# Substitutions in a minibinder against a chorismate-binding protein

Target, a chorismate-binding protein from Gammaproteobacteria: LSCSPELFIEFNVNKQIKTRPIKGTMPRYENKEQDLLSKQTLKNSKKDQAENVMIVDLLRNDLSIYANTGSVKTTKLFEIESFNQVHHMVSEITATLKNDINPCLLY

Starting binder, a helical design of 85 residues: NRERRELLRLLLKLAFRQLIAIVDEESRKFVRKQHKRFLEGDDSIVKSIIEELRRYFEKRKGSPNYEPIKRLLKFFERVERLLDQ

Backbone model:
Amino acid sequence: LSCSPELFIEFNVNKQIKTRPIKGTMPRYENKEQDLLSKQTLKNSKKDQAENVMIVDLLRNDLSIYANTGSVKTTKLFEIESFNQVHHMVSEITATLKNDINPCLLY
Amino acid sequence: NRERRELLRLLLKLAFRQLIAIVDEESRKFVRKQHKRFLEGDDSIVKSIIEELRRYFEKRKGSPNYEPIKRLLKFFERVERLLDQ
């Protein structure tokens, strides 16, 4: 099964925004043992983790300007997601935006 | 309407931060330059910035992160179209 990256930003009817920053990448391999090693190398990469969390912090700060107080949450941190050609380290942040912004504005 | 524009600019800001994070070191200088133009300019320059980003990465389809870069560029384009409305 191939996996494609999902949307970088999702917006739902409850004014909830979800963003999934990517930082950290390792190649995929057809050989299963090589592929698992590649994934584990990424998972254990302290450099990529540090860089990923720096992006998470920047995104949280940007969202907090427009989000209800206390609504900015990091819901996933340093998860490894496998796509057709690469593994990515992906984190996930959610927030509830201020104001009555209608999701239909994004059509 | 002011709230709609604020949301759309937030989305562009988030997309720039992600793009800077995933491009290689060579491309990072170029992308940071476009990011600065975005932050300092008004909405009228956004289309030009996105066209420059698209042209730059069209020549770099072999990069390890090209697929997420391509998806981000399409996201930039969608938000720009909404800004024009």

The site combines a target helix carrying I55, L58, L59, D62, L63 and Y66, a stretch of strands and loops that includes F8, I9 and T19 through K23, and a loop near the C terminus holding I101, L105 and L106. The binder meets it mainly with its first and fourth helices.

All the structures here are computer models, and every binding outcome is predicted from them, not measured. Each design makes one substitution in the working design, meaning the best one so far.

## Around target K23, F8 and D100

How does R to Q at position 28 rate for predicted binding?

Result: Neutral, most likely. R28, in the binder's second helix, sits near the like charge of target K23, while glutamine makes no lasting contact. Removing that possible repulsion brings no evident gain, and the starting binder remains the working design.

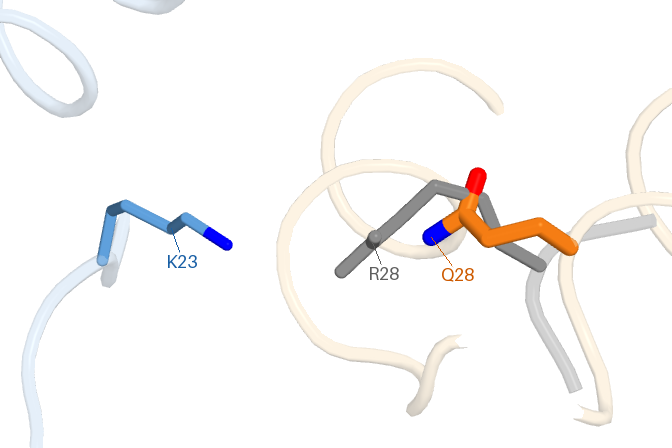
R to Q at position 28 near target K23, with the old side chain gray, the new one orange and target residues blue. Each close-up shows one of several predicted models, with close polar atoms joined by dashes; the text counts only contacts that most of the models share.

Is R to E at position 71 likely to hurt the interaction?

Result: No, it is predicted to help, and E71 is carried forward. In the fourth helix, arginine only grazes target P5, and glutamate only brushes S2, S4 and F8. Elsewhere, binder Q18 trades its contacts with target I22 for a hydrogen bond to T19 and packing against L59, while binder L14 leaves target I9. These mixed shifts offer no clear explanation for the gain.

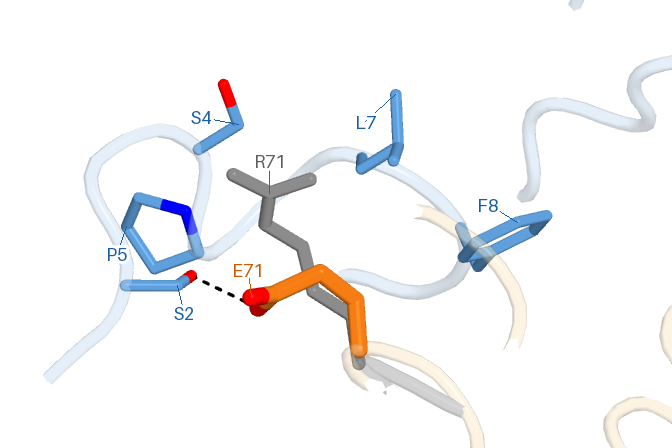
R to E at position 71, with target S2, S4, P5, L7 and F8.

Would E to N at position 3 give a better binder?

Result: No, an equivalent one is expected, so E3 stays. Near the start of the first helix, glutamate rests against target D100, acid beside acid, whereas asparagine just reaches I101. Binder L14 gains contact with target D62, but several contacts with target L105 and L106 drop away.

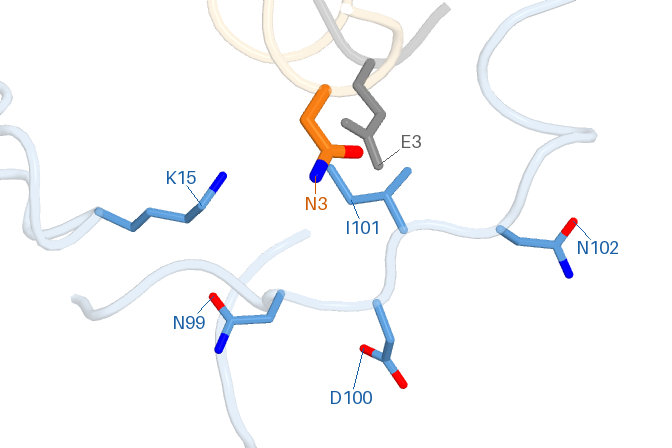
E to N at position 3, with target N99, D100, I101 and N102.

Is Q to H at position 18 worth pursuing?

Result: Yes, it is predicted to bind better, and H18 joins E71 in the working design. Glutamine at this first-helix position lies against target F8, P21 and L59 and hydrogen-bonds to T19. Histidine keeps that bond and the F8 and P21 contacts, gives up L59, and adds packing on I9, T19 and R20. Its ring probably fills this partly nonpolar space more fully. The gain comes even though the binder loses hydrogen bonds from A21 to target K23 and from N65 to target T25.

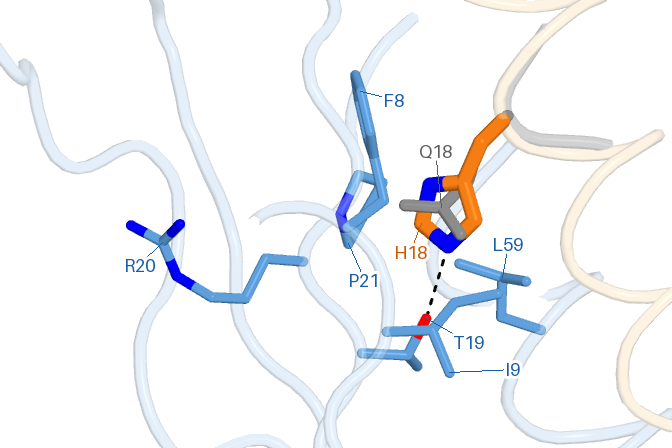
Q to H at position 18, with target F8, I9, T19, R20, P21 and L59.

## Target D62, the I9 and F11 surface, and the periphery

Is K to R at position 13 favourable or unfavourable?

Result: Neither; it looks neutral in the model, and K13 stays. From the first helix, lysine both leans on target D62 and forms a salt bridge with it. Arginine preserves the positive charge and the bridge without the packing.

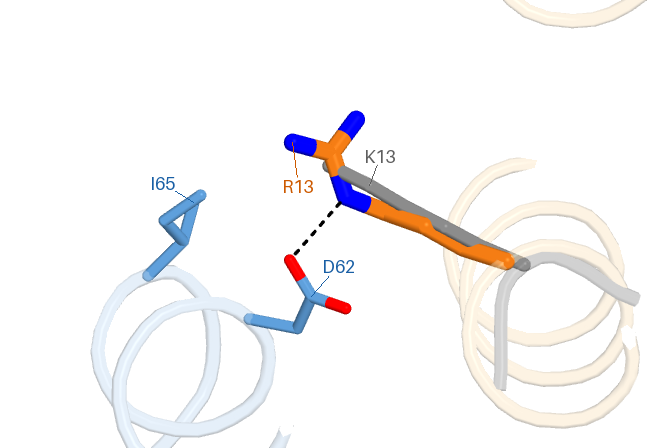
K to R at position 13, with target D62 and I65.

How does L to V at position 7 rate?

Result: Probably neutral for predicted binding, so L7 is retained. This first-helix leucine reaches target F11 and I101, and the shorter valine reaches only I101. The F11 contact appears dispensable.

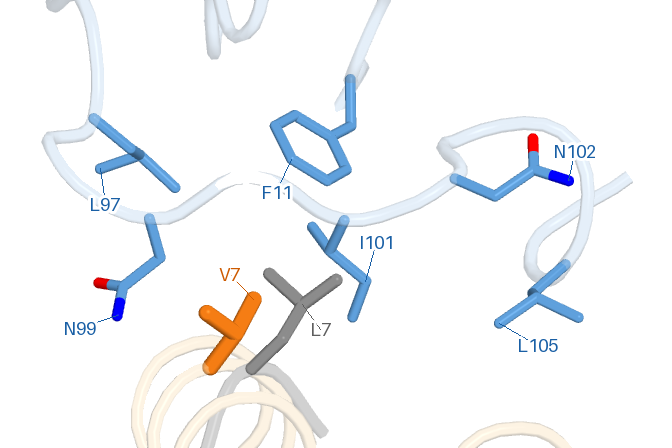
L to V at position 7, with target F11, L97, I101 and L105.

Is F to Y at position 75 likely to weaken the interaction?

Result: No, the modelled interaction stays about the same, and F75 remains. Phenylalanine in the fourth helix covers target P5 and I9. Tyrosine loses P5 but keeps an aromatic ring on I9, and its hydroxyl finds no steady partner on the target.

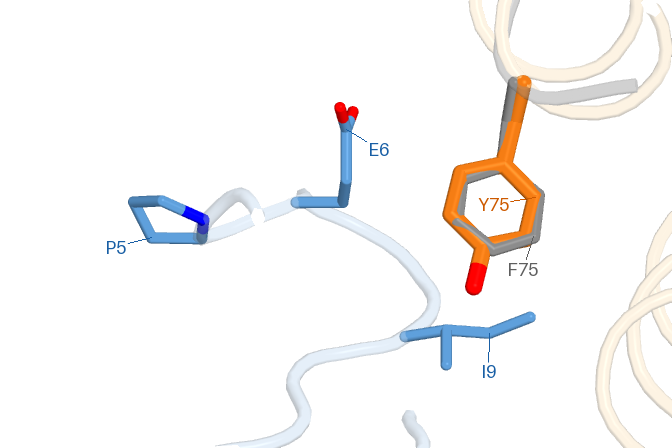
F to Y at position 75, with target P5, E6 and I9.

Would K to M at position 13 make a better binder?

Result: No, the prediction is for a comparable one, and lysine stays. Methionine still lies against target D62 but has no charge for a salt bridge. Since lysine, arginine and methionine fare alike, the bridge from this position seems to add little, perhaps because binder R17 also pairs with D62.

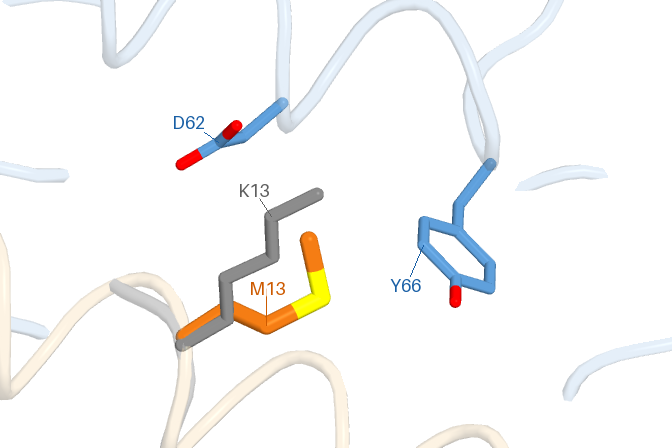
K to M at position 13, with target D62 and Y66.

Is E to S at position 25 worth pursuing?

Result: Not for binding, which is predicted to be unchanged, so E25 is kept. Neither side chain at this second-helix position holds a contact with the target. Binder F75 slips off target P5 at no apparent cost.

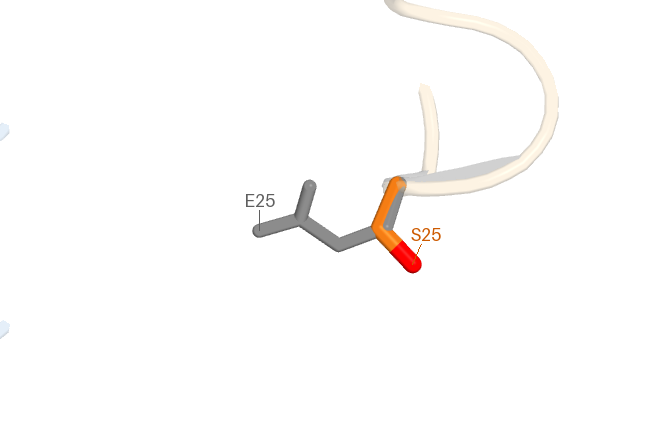
E to S at position 25, with no target residue close enough to be drawn.

## The F8 and P21 patch and the I101 loop

Is I to K at position 22 favourable or unfavourable?

Result: Strongly unfavourable in the prediction, and isoleucine stays. Binder I22, late in the first helix, nestles against target F8 and the target's own I22. Lysine makes only glancing contact with target I22 and H88. The likely cause is the exchange of snug hydrophobic packing for a flexible, charged side chain. A restored backbone hydrogen bond between binder A21 and target K23 does not make up for it.

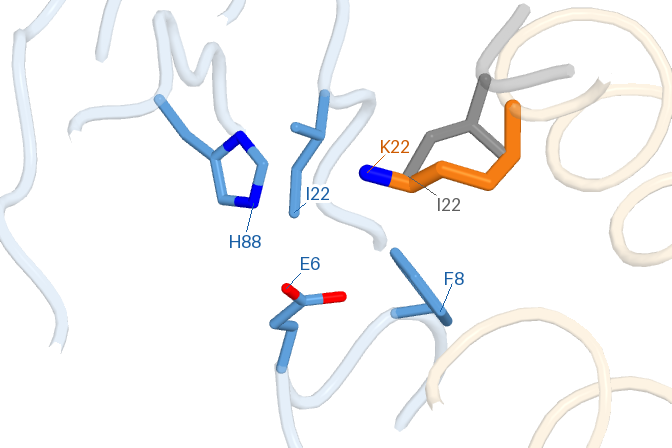
I to K at position 22, with target E6, F8, I22 and H88.

How does L to Q at position 7 rate?

Result: Most likely neutral, going by the model, and L7 stays. Glutamine loses target F11, keeps I101, and hydrogen-bonds to the backbone of N99 and D100. Binder L82 also picks up target L105. The exposed loop backbone seems able to accommodate a polar side chain without rewarding it.

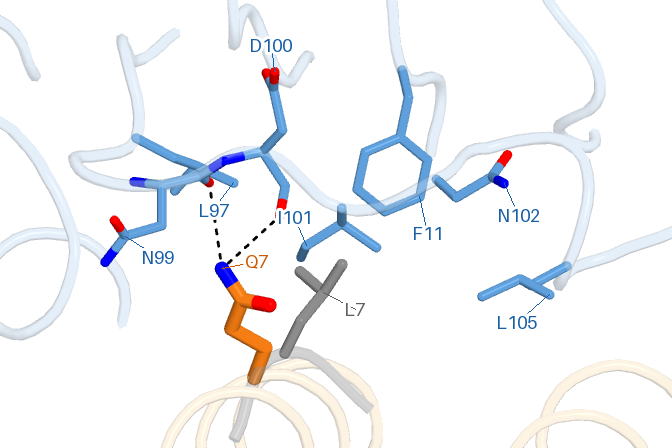
L to Q at position 7, with target F11, N99, D100 and I101.

Is L to G at position 72 likely to hurt the interaction?

Result: Yes, it is predicted to hurt badly, so L72 is retained. Leucine presses on target F8 from the fourth helix. Glycine, with no side chain, hardly reaches it, and binder P68 loses its F8 contact too. Leaving the ring less covered is a plausible cause, and glycine may also destabilize the helix. Contacts regained with target I9, K23 and T25 do not compensate.

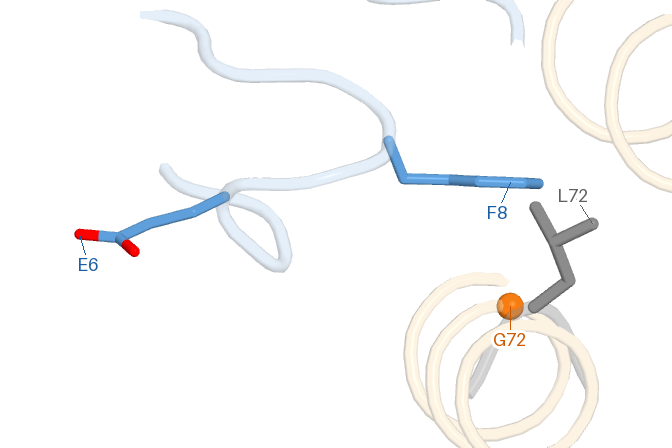
L to G at position 72, with target E6 and F8.

Would A to L at position 21 yield a better binder?

Result: No, a worse one is expected, and A21 stays. This first-helix alanine sits against target I55. Leucine also touches P21, I22, K23, E51 and N52, while binder R28 gains a salt bridge to target E51 and binder N65 a hydrogen bond to target T25. The added contacts do not explain the decline, though a bulky nonpolar group may crowd a tight, partly polar spot.

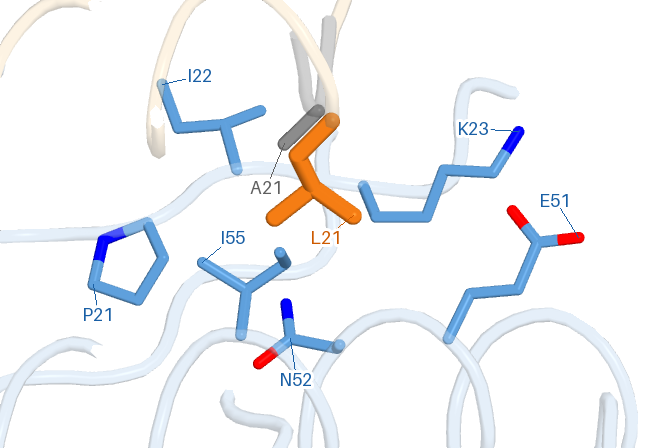
A to L at position 21, with target P21, I22, K23, E51, N52 and I55.

Is H to L at position 18 worth pursuing?

Result: Not for binding; the prediction hardly moves, and H18 remains. Leucine keeps target F8, I9 and P21 but loses R20 and all contact with T19, including the hydrogen bond. Glutamine has that bond yet fares worse than histidine, so the bond is unlikely to be what matters. Histidine and leucine both reach I9, which suggests that nonpolar packing counts for more here.

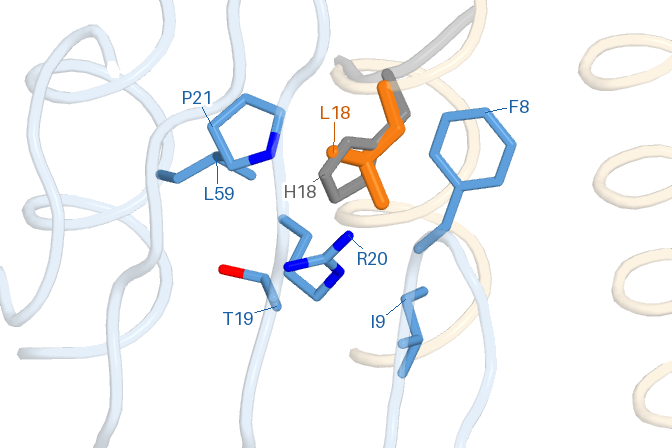
H to L at position 18, with target F8, I9, T19, R20 and P21.

## The target helix and the C-terminal loop

Is L to I at position 7 favourable or unfavourable?

Result: Neither, according to the model, so leucine stays. Isoleucine trades target F11 for N99 and holds on to I101. Leucine, valine, glutamine and isoleucine all touch I101 and fare alike, marking this as a tolerant position.

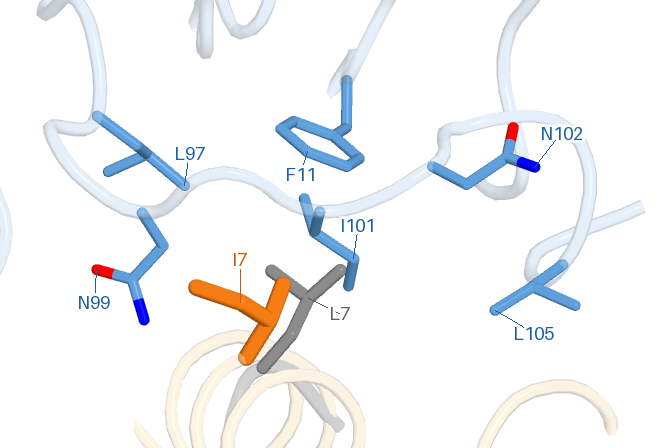
L to I at position 7, with target F11, N99 and I101.

How does R to N at position 17 rate?

Result: Harmful to predicted binding, most likely, and R17 is kept. Arginine extends from the first helix across target L58 and L59 and forms a salt bridge with D62. The shorter, neutral asparagine keeps L58 and hydrogen-bonds to D62 but misses L59. Length and charge may both matter, and this substitution cannot separate them.

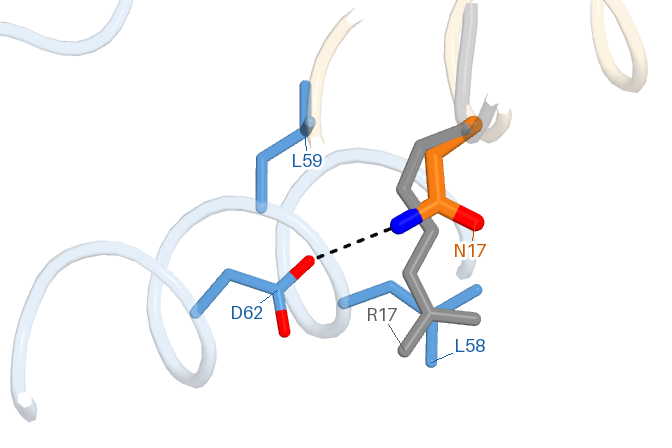
R to N at position 17, with target L58, L59 and D62.

Is R to K at position 4 likely to harm the interaction?

Result: No, it is expected to stay much the same, and R4 remains. Both side chains lie against target L105 from the start of the first helix, presumably using the nonpolar stems they have in common.

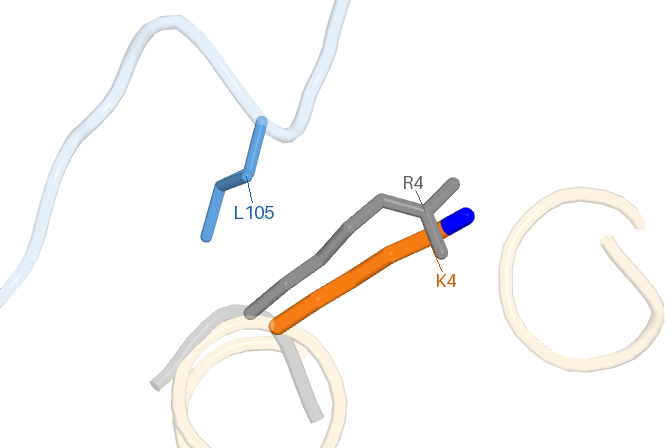
R to K at position 4, with target L105.

Would R to K at position 78 give a better binder?

Result: No, the computed outcome is equivalent, so R78 stays. In the working design, this fourth-helix arginine only skims target L106 and Y107, and lysine skims L106 alone. There seems to be little contact to lose.

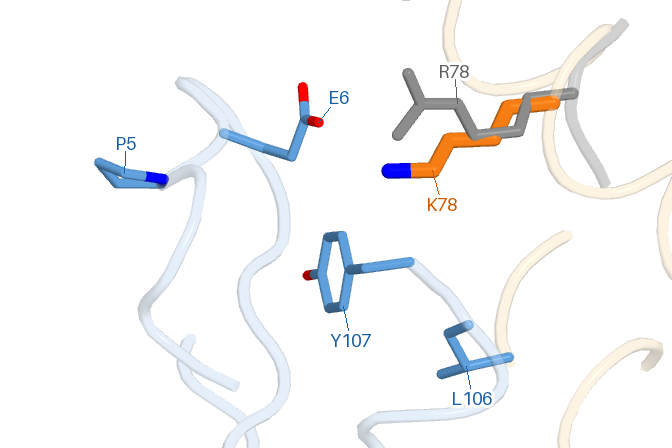
R to K at position 78, with target P5, E6, L106 and Y107.

Is R to V at position 4 worth pursuing?

Result: Not for binding, which is modelled as about the same, and R4 is retained. Valine meets target I101 in place of L105, which binder L82 now touches. Binder R78 gains a salt bridge with target E6, but binder E71 comes near that same acid, and F75 leaves target P5. Position 4 appears not to need a positive charge.

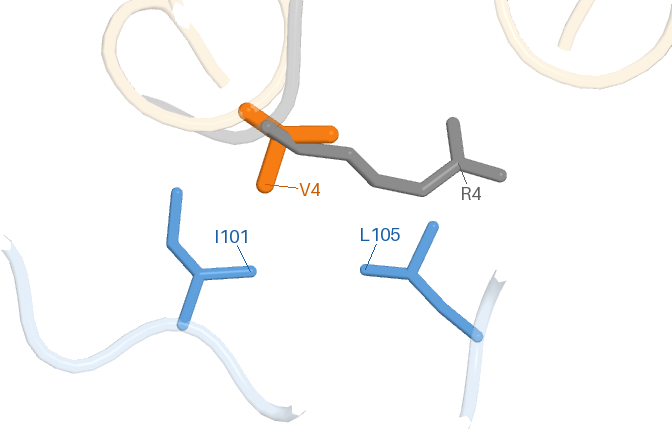
R to V at position 4, with target I101 and L105.

## The whole interface

The best design carries R to E at position 71 and Q to H at position 18. It is predicted to bind far better than the starting binder, with a confidently modelled interface.

Final sequence: NRERRELLRLLLKLAFRHLIAIVDEESRKFVRKQHKRFLEGDDSIVKSIIEELRRYFEKRKGSPNYEPIKELLKFFERVERLLDQ

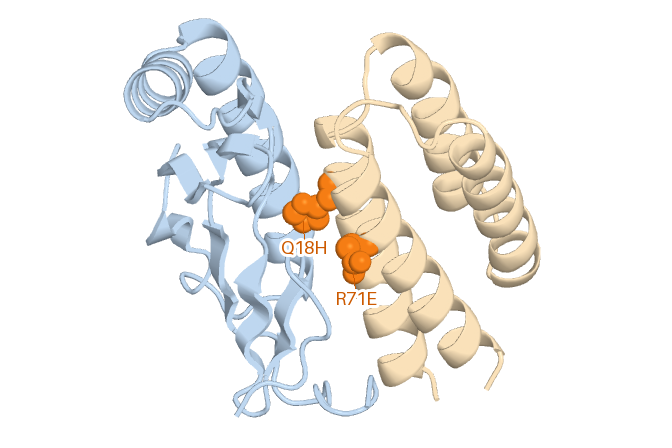
The final complex, with the target pale blue, the binder pale orange and the side chains that differ from the start as orange spheres.

What does this target want from a binder? The predictions favor hydrophobic cover around target F8, supplied by binder I22 and L72, where a lysine and a glycine, respectively, cause the largest losses. At binder position 18, they favor a side chain that packs against target F8, I9 and P21 together, either histidine or leucine. They prefer a small residue at position 21, facing target I55, and a long, positive one at position 17, spanning target L58, L59 and D62. Glutamate is favored over arginine at position 71, for reasons the contacts leave open.

Binder positions 3, 4, 7, 13, 25, 28, 75 and 78 tolerate the substitutions tried without gaining from them. Binder L10, L11, L14 and L82 add nonpolar contacts with the target helix and L106, but their importance is untested. The predictions argue against putting charge at position 22, stripping the side chain from 72, enlarging 21 to leucine or shortening 17 to asparagine. They also warn against assuming that an extra contact or hydrogen bond makes a better design.